Target, the bacterial phosphocarrier protein NPr: MTPTKQKLKIVNIKGLHARASAKLVEVVESFDAEATVSHDGQSANADSIMGLLMLAASNGSIIEVETRGPDADALGHAIAALVADKFGEGD

Starting antibody Fv: VH: QVQLQESGPGLVKPSETLSLTCTVSGFSVTVLLWHWVRQAPGKGLEWLGVIIGGEEAIYNTPFTSRLTISVDTSKNQFSLKLSSVTAADTAVYYCARDDDGAFDHWGQGTLVTVSS VL: EIVLTQSPDFQSVTPKEKVTITCRASQSMSNRLHWYQQKPDQSPKLLIKHATTLESGIPSRFSGSGSGTDFTLTINSLEAEDAATYYCQQGRQLPLTFGQGTKLEIK

The predicted pose of the binder on its target:
Amino acid sequence: MTPTKQKLKIVNIKGLHARASAKLVEVVESFDAEATVSHDGQSANADSIMGLLMLAASNGSIIEVETRGPDADALGHAIAALVADKFGEGD
Amino acid sequence: QVQLQESGPGLVKPSETLSLTCTVSGFSVTVLLWHWVRQAPGKGLEWLGVIIGGEEAIYNTPFTSRLTISVDTSKNQFSLKLSSVTAADTAVYYCARDDDGAFDHWGQGTLVTVSS
Amino acid sequence: EIVLTQSPDFQSVTPKEKVTITCRASQSMSNRLHWYQQKPDQSPKLLIKHATTLESGIPSRFSGSGSGTDFTLTINSLEAEDAATYYCQQGRQLPLTFGQGTKLEIK
């Protein structure tokens, strides 16, 4: 049960806004794992859309993502891929 | 300690714009999320929308064409404008603070009556 | 949109009795369900957040249970001051939605 930790740069223009946050929640819920996202000293459970919106992580922000549970490693990779893909947004 | 207070006209004519302000004390409006919720007389609670970090507002679907929520960080306030009102918009309007999806602080509410 | 259906709509109860109110969601919400009390001419007051967590300052006779789609608010040993309308609210998905309310009256 080894948690993963990584820092990811937000690269989509709108940042962690409503649609991006909803996609992150969907990814997290597709794995048997949990994730915590942190930005500027605030943290949110990644299965909480209101928590993620509260972080206000804009374009260029660095977020820290910690994953835990049976699928922690796979979830960590999936989150990194989602962020690098600009949350599927054509910017 | 944290207090929210709605203010604005209690009477608005049909087709005009309803405008309310929520003044926040004891906590910064730039932290957490800030919502408007309304309640028609004798009815349940209806979520109107949220303002995020002073930049983005998200509105409940029926209101997307008529509702604007904005923030004034210098006054520690956020505001609601609802255009083209009808009698169906008569309600008590509440501002509320959201912490992780739960409304932990509410204003006392202000009744707005839409009548000619 | 997640629809929340409360039961019952109305209940007249005797002081000191145990009261349960249910909230059923149209889709799974994990624990993202919150409970409010609203007395006449007052704003709602948060009682329970995240299905089971009692808000600071709320009497311990209030408790919440459930997850997913079926949630319950329990008032152990009802007091006269608990006469109010109770609402559940989901924080899982935008738009945020409330149940239709359950009005409790004291005999």

The site on NPr centred on a largely hydrophobic helical stretch containing Ile49, Met50, Leu53 and Met54. Beside it lay the polar loop residues Asp47 and Ser48, and the site also took in His17, Ala18 and Glu29. Residues are numbered sequentially along each chain, and antibody residues are marked heavy or light. Every structure and binding outcome here was computed, not measured.

In the starting model, heavy Leu33, light Leu94 and light Leu96 gathered around target Met50, while heavy Ile52 and Ile58 rested on target Leu53 and Ala18, respectively. Heavy Asp100, light Arg32 and light Arg92 supplied the polar contacts. Each step was made on, and compared with, the working design, meaning the best variant up to that point.

## Step 1: light Arg92Phe

Light Arg92, in CDR-L3, formed a salt bridge with target Glu29. Replacing it with phenylalanine was predicted to weaken binding greatly. The variant had no reliable pose, but a likely cause was the loss of the positive charge facing the glutamate.

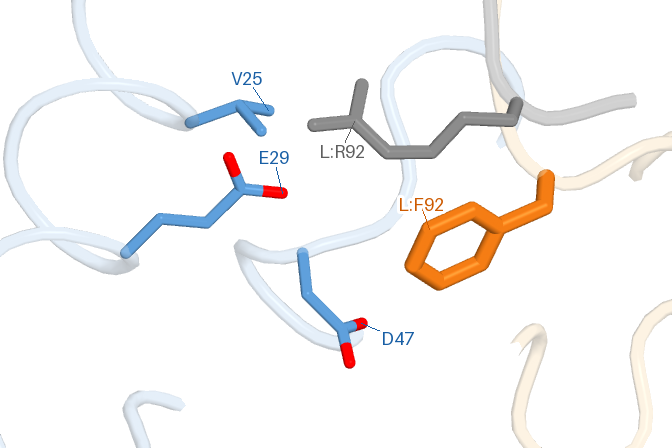
Light Arg92Phe near target Val25, Glu29 and Asp47, with the old side chain gray, the new one orange and target residues blue. Each close-up shows one of several predicted models, with close polar atoms joined by dashes; the discussion ignores those that don't recur across predictions.

## Step 2: heavy Leu33Trp

This mutation put tryptophan in place of the CDR-H1 leucine that lay against target Met50 and Met54. The modelled interface deteriorated sharply, and the antibody could not be placed with confidence. The indole was probably too bulky for the space beside the two methionines.

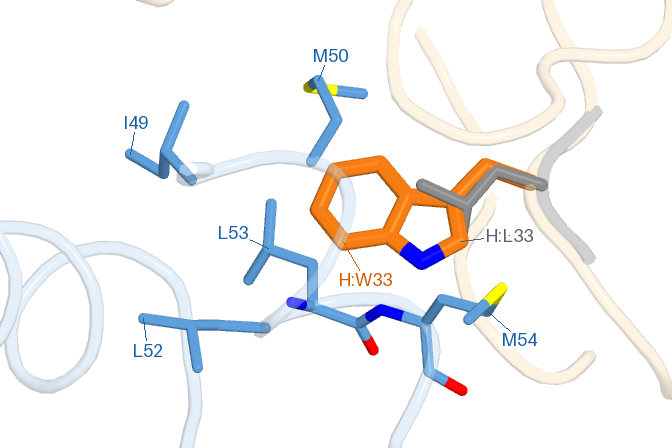
Heavy Leu33Trp, laid onto the earlier design's pose, with target Met50, Leu53 and Met54.

## Step 3: heavy Ile58Arg

Heavy Ile58 of CDR-H2 made a nonpolar contact with target Ala18. With arginine there, predicted binding was far weaker and the pose was uncertain. A long, charged side chain may have been a poor partner for alanine, and nearby target Arg19 could have repelled it.

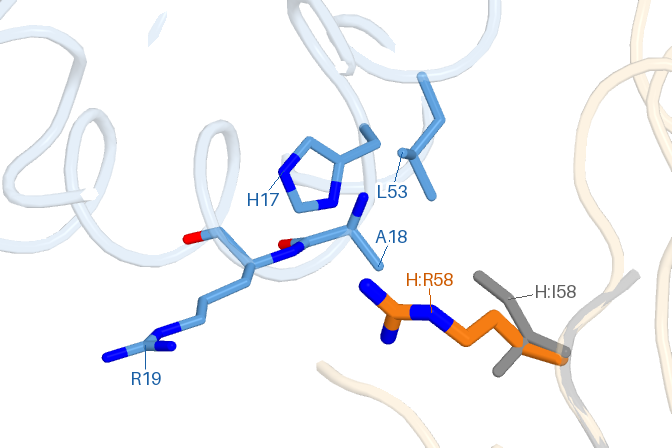
Heavy Ile58Arg, overlaid on the earlier design's pose, with target His17, Ala18 and Arg19.

## Step 4: heavy Gly101Asn

Asparagine replaced a CDR-H3 glycine that only grazed target Met50. The mutation was predicted to weaken binding severely. No dependable pose emerged; the position may have lacked room for a side chain, or the loop may have needed a backbone shape that glycine adopts easily.

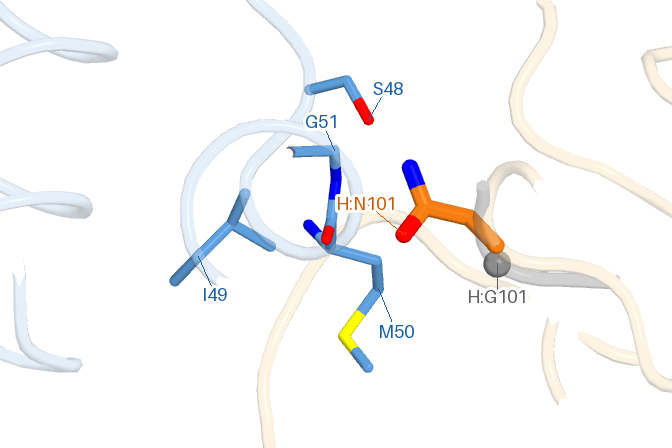
Heavy Gly101Asn, laid onto the earlier design's pose, beside target Ser48, Met50 and Gly51.

## Step 5: light Arg32Tyr

In CDR-L1, light Arg32 formed a salt bridge with target Asp47 and leaned on target Ser48. When it became tyrosine, the modelled interface improved, and this variant became the working design.

Light Tyr32 hydrogen-bonded to target Asp47 and lay against both that residue and Ser48. Light Arg92 also gained packing against target Glu29 and a hydrogen bond to the backbone of target Asp47. The ring probably covered this loop better while its hydroxyl kept a polar partner for the carboxylate.

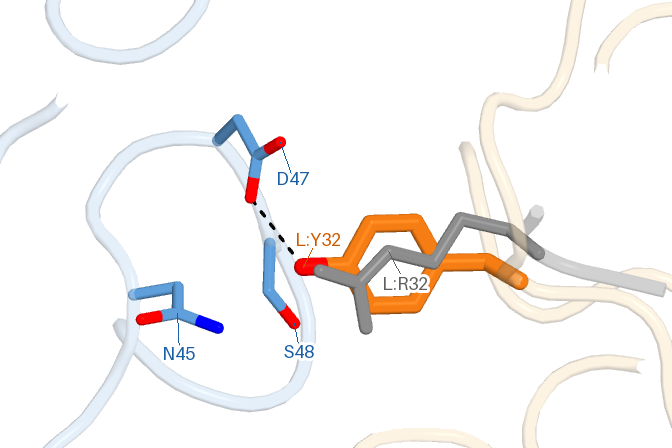
Light Arg32Tyr with target Asn45, Asp47 and Ser48.

## Step 6: heavy His35Arg

Heavy His35, in CDR-H1, had only marginal contact with target Met50. Arginine in its place caused a large deterioration of the modelled interface and left the pose unresolved. This position usually lies near the junction of the heavy and light domains, where a longer, charged side chain may have been hard to bury.

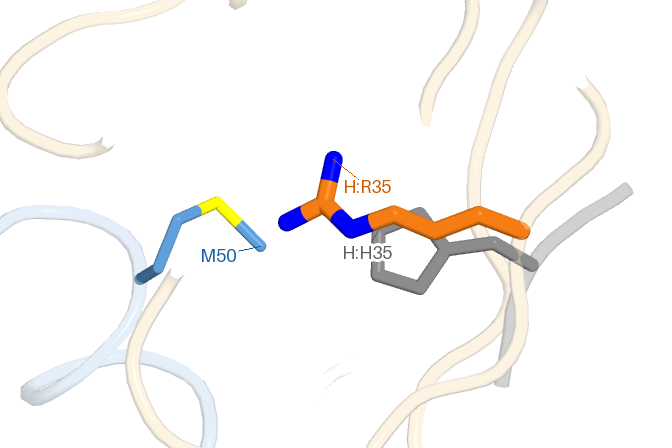
Heavy His35Arg beside target Met50.

## Step 7: light Tyr32Leu

Leucine was tried in place of light Tyr32, which hydrogen-bonded to target Asp47 and covered it and Ser48. Binding was predicted to weaken greatly, and the model gave no trustworthy placement. Leucine lacks both the ring and the hydroxyl, so hydrophobicity alone seemed insufficient against this polar loop.

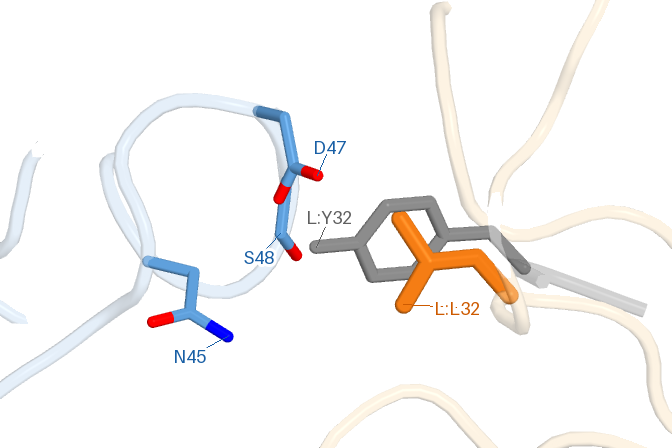
Light Tyr32Leu near target Asn45, Asp47 and Ser48.

## Step 8: light Tyr32His

The same tyrosine, with its contacts to target Asp47 and Ser48, was changed to histidine. The modelled interface deteriorated by a wide margin.

Light His32 kept the hydrogen bond to target Asp47 and the contact with Ser48, but no longer packed against Asp47. Light Arg92 also lost its packing against target Glu29. A hydrogen bond was apparently not enough, and the greater reach and surface of tyrosine probably mattered too.

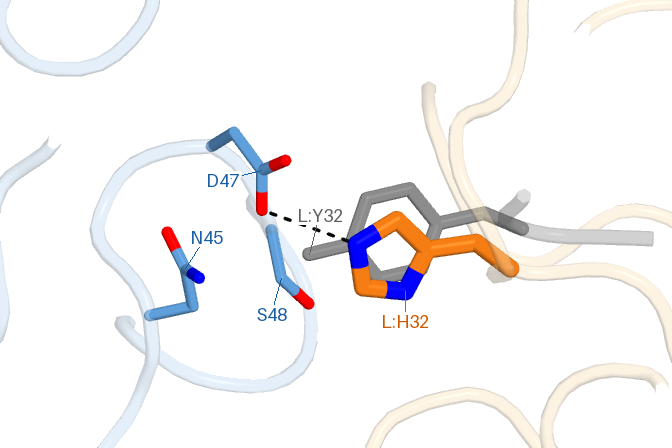
Light Tyr32His with target Asn45, Asp47 and Ser48.

## Step 9: light Arg92Leu

By now light Arg92 lay against target Glu29, formed a salt bridge with it and hydrogen-bonded to the backbone of target Asp47. Its mutation to leucine was predicted to weaken binding drastically. The pose was again unreliable. Like phenylalanine, leucine offered no charge or side-chain donor, which suggested that this position depended on polar interactions.

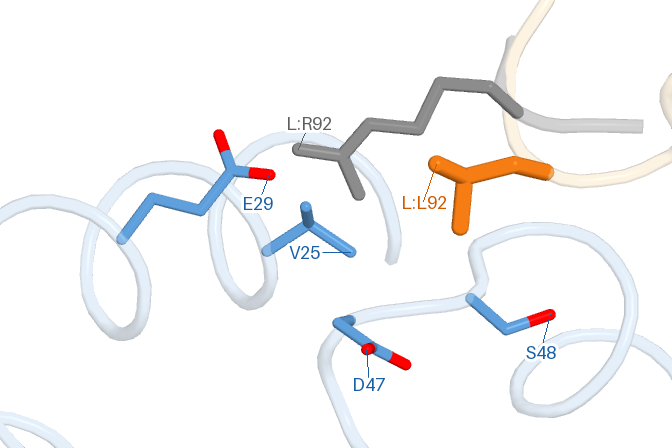
Light Arg92Leu among target Val25, Glu29, Asp47 and Ser48.

## Step 10: heavy Glu56Phe

Heavy Glu56, in CDR-H2, brushed target His17 and Ala18. With phenylalanine there, the modelled interface deteriorated. The ring found no lasting contact with NPr, so the mutation may simply have traded a well-solvated charge for exposed hydrophobic surface.

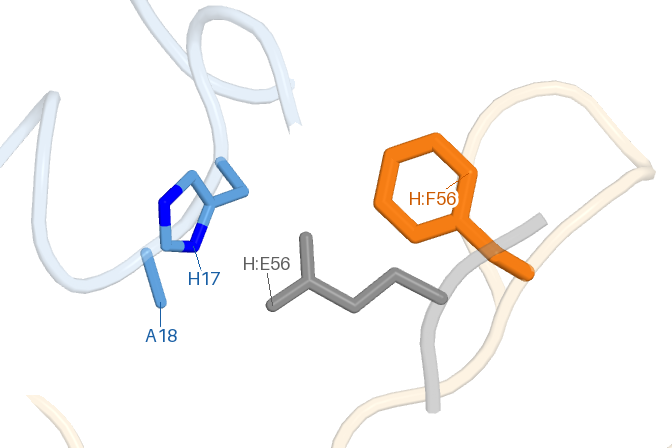
Heavy Glu56Phe beside target His17 and Ala18.

## Step 11: heavy Gly101Glu

Heavy Gly101, still only just reaching target Met50, was changed to glutamate. Predicted binding fell steeply, and no pose could be trusted. Together with the asparagine result, this pointed to a limit of space or backbone shape, perhaps compounded by a charge near the methionine.

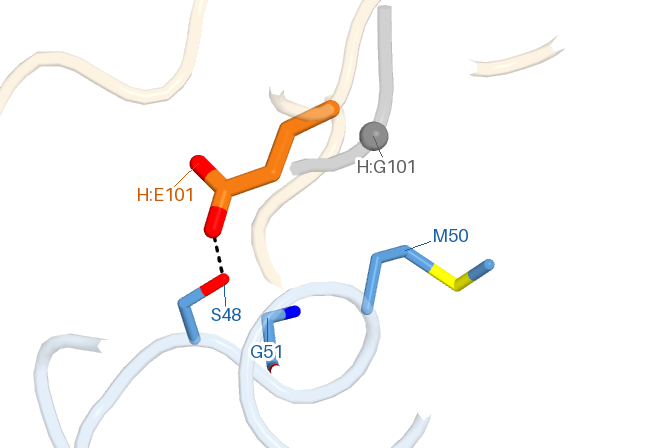
Heavy Gly101Glu with target Ser48, Met50 and Gly51.

## Step 12: heavy Asp100Ser

In CDR-H3, heavy Asp100 hydrogen-bonded to target Ser48. Shortening it to serine was predicted to weaken binding. The serine lost that bond and only skimmed target Met54, while light Arg92 lost its packing against target Glu29. Serine was probably too short to stand in for the carboxylate.

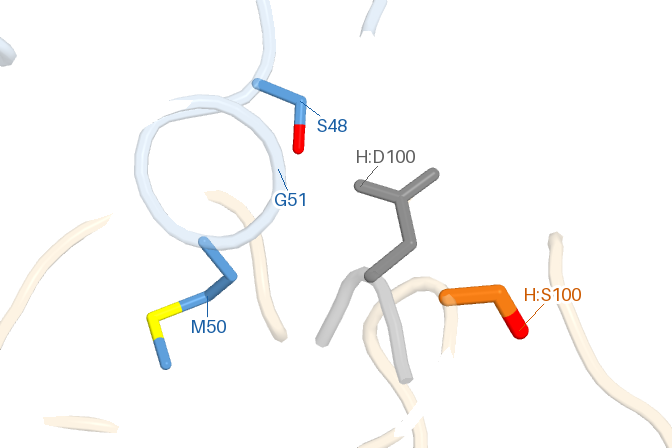
Heavy Asp100Ser near target Ser48, Met50 and Gly51.

## Step 13: light Ser30Ala

Alanine replaced light Ser30, a CDR-L1 residue in faint contact with target Asp47. The modelled interface was essentially unchanged, and the working design kept its serine. The alanine made no consistent contact with NPr, and the hydroxyl seemed to have contributed little.

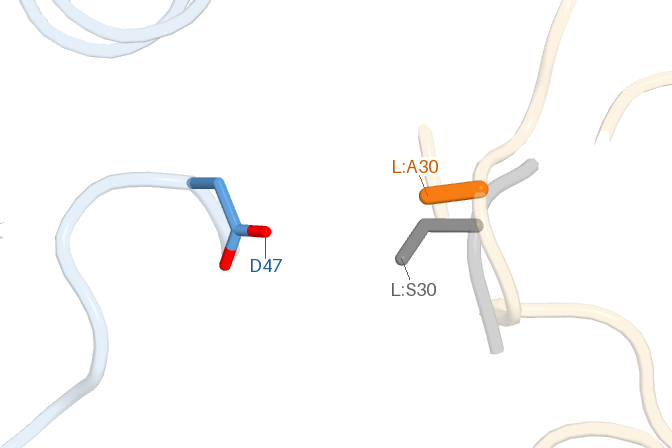
Light Ser30Ala beside target Asp47.

## Step 14: heavy Gly53Lys

Heavy Gly53, in CDR-H2, had no stable contact with the target. Introducing lysine was predicted to strengthen binding greatly, and the mutation joined light Arg32Tyr in the working design.

Heavy Lys53 lay along target Met54 and hydrogen-bonded to its backbone and to target Gln42. Meanwhile, light Leu94 and Leu96 lost their packing against target Met50. Lysine likely suited this spot because its hydrocarbon stem could cover methionine while its amine reached polar acceptors.

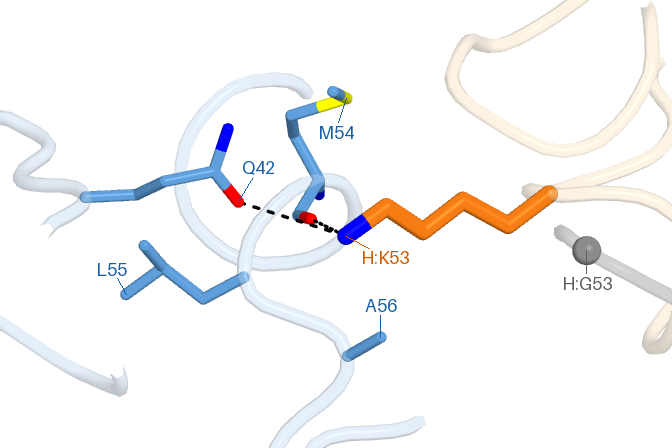
Heavy Gly53Lys with target Gln42, Met54, Leu55 and Ala56.

## Step 15: heavy Leu33Ile

In the working design, heavy Leu33 now rested on target Met54 alone. On changing it to isoleucine, the modelled interface improved, and the mutation was kept.

Heavy Ile33 reached both target Met50 and Met54. Heavy Glu56 gained packing against target His17 and Ala18 and a hydrogen bond to the Ala18 backbone. In exchange, heavy Leu32 lost its packing against target Met54, and heavy Lys53 its bond to target Gln42. Unlike tryptophan, isoleucine changed shape without adding bulk, which may have let the heavy loops settle more favorably.

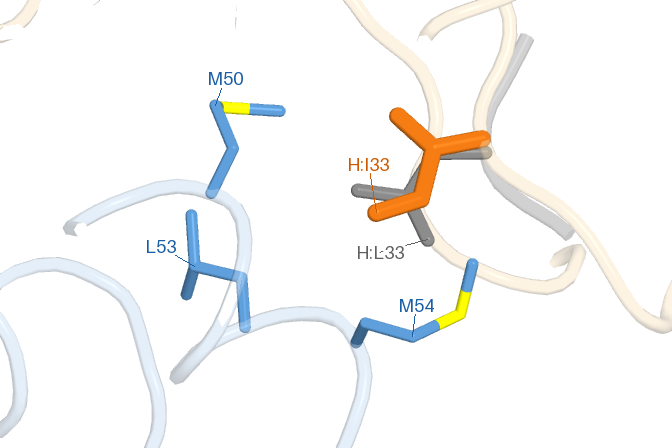
Heavy Leu33Ile with target Met50, Leu53 and Met54.

## The resulting design

The highest-ranked variant: VH: QVQLQESGPGLVKPSETLSLTCTVSGFSVTVLIWHWVRQAPGKGLEWLGVIIKGEEAIYNTPFTSRLTISVDTSKNQFSLKLSSVTAADTAVYYCARDDDGAFDHWGQGTLVTVSS VL: EIVLTQSPDFQSVTPKEKVTITCRASQSMSNYLHWYQQKPDQSPKLLIKHATTLESGIPSRFSGSGSGTDFTLTINSLEAEDAATYYCQQGRQLPLTFGQGTKLEIK

It carried light Arg32Tyr + heavy Gly53Lys + heavy Leu33Ile. Its interface was modelled with confidence, and it was predicted to bind far more strongly than the starting Fv.

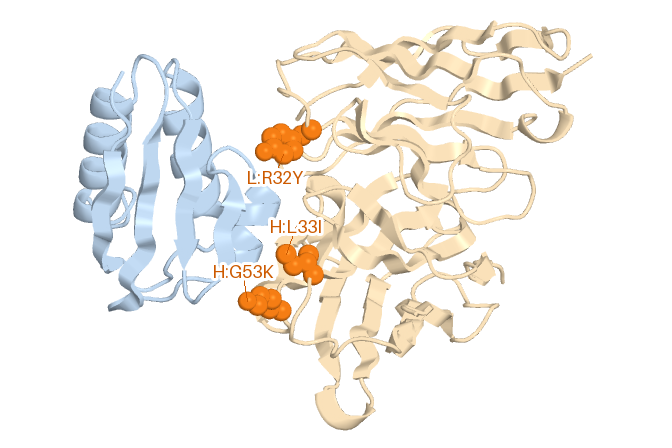
The whole final complex, with NPr pale blue, the antibody pale orange and the side chains that differ from the start as orange spheres.

## What NPr wants from a binder

The predictions favored moderately sized aliphatic side chains over the hydrophobic part of the site: heavy Ile33 on target Met50 and Met54, and heavy Ile58 on target Ala18. Heavy Ile52, heavy Asp98 and light Leu94 covered target Leu53, Met50 and Ile49, respectively, although none was varied. The largest predicted gain came from heavy Lys53, whose long side chain finally lay against target Met54 and Ala56, with a hydrogen bond to the Met54 backbone.

For the polar part, the models favored side chains with both reach and hydrogen-bonding ability. Light Tyr32 covered target Asp47 and Ser48, and light Arg92 formed salt bridges with target Glu29 and Asp47. Heavy Asp100 bonded to target Ser48, and heavy Glu56 met target His17 and Ala18.

The predictions argued against tryptophan at heavy 33, arginine at heavy 35 or 58, phenylalanine at heavy 56 and hydrophobic residues at light 92. They also disfavored shorter side chains at light 32 or heavy 100. Heavy 101 was best left as glycine, despite how little of the target it touched.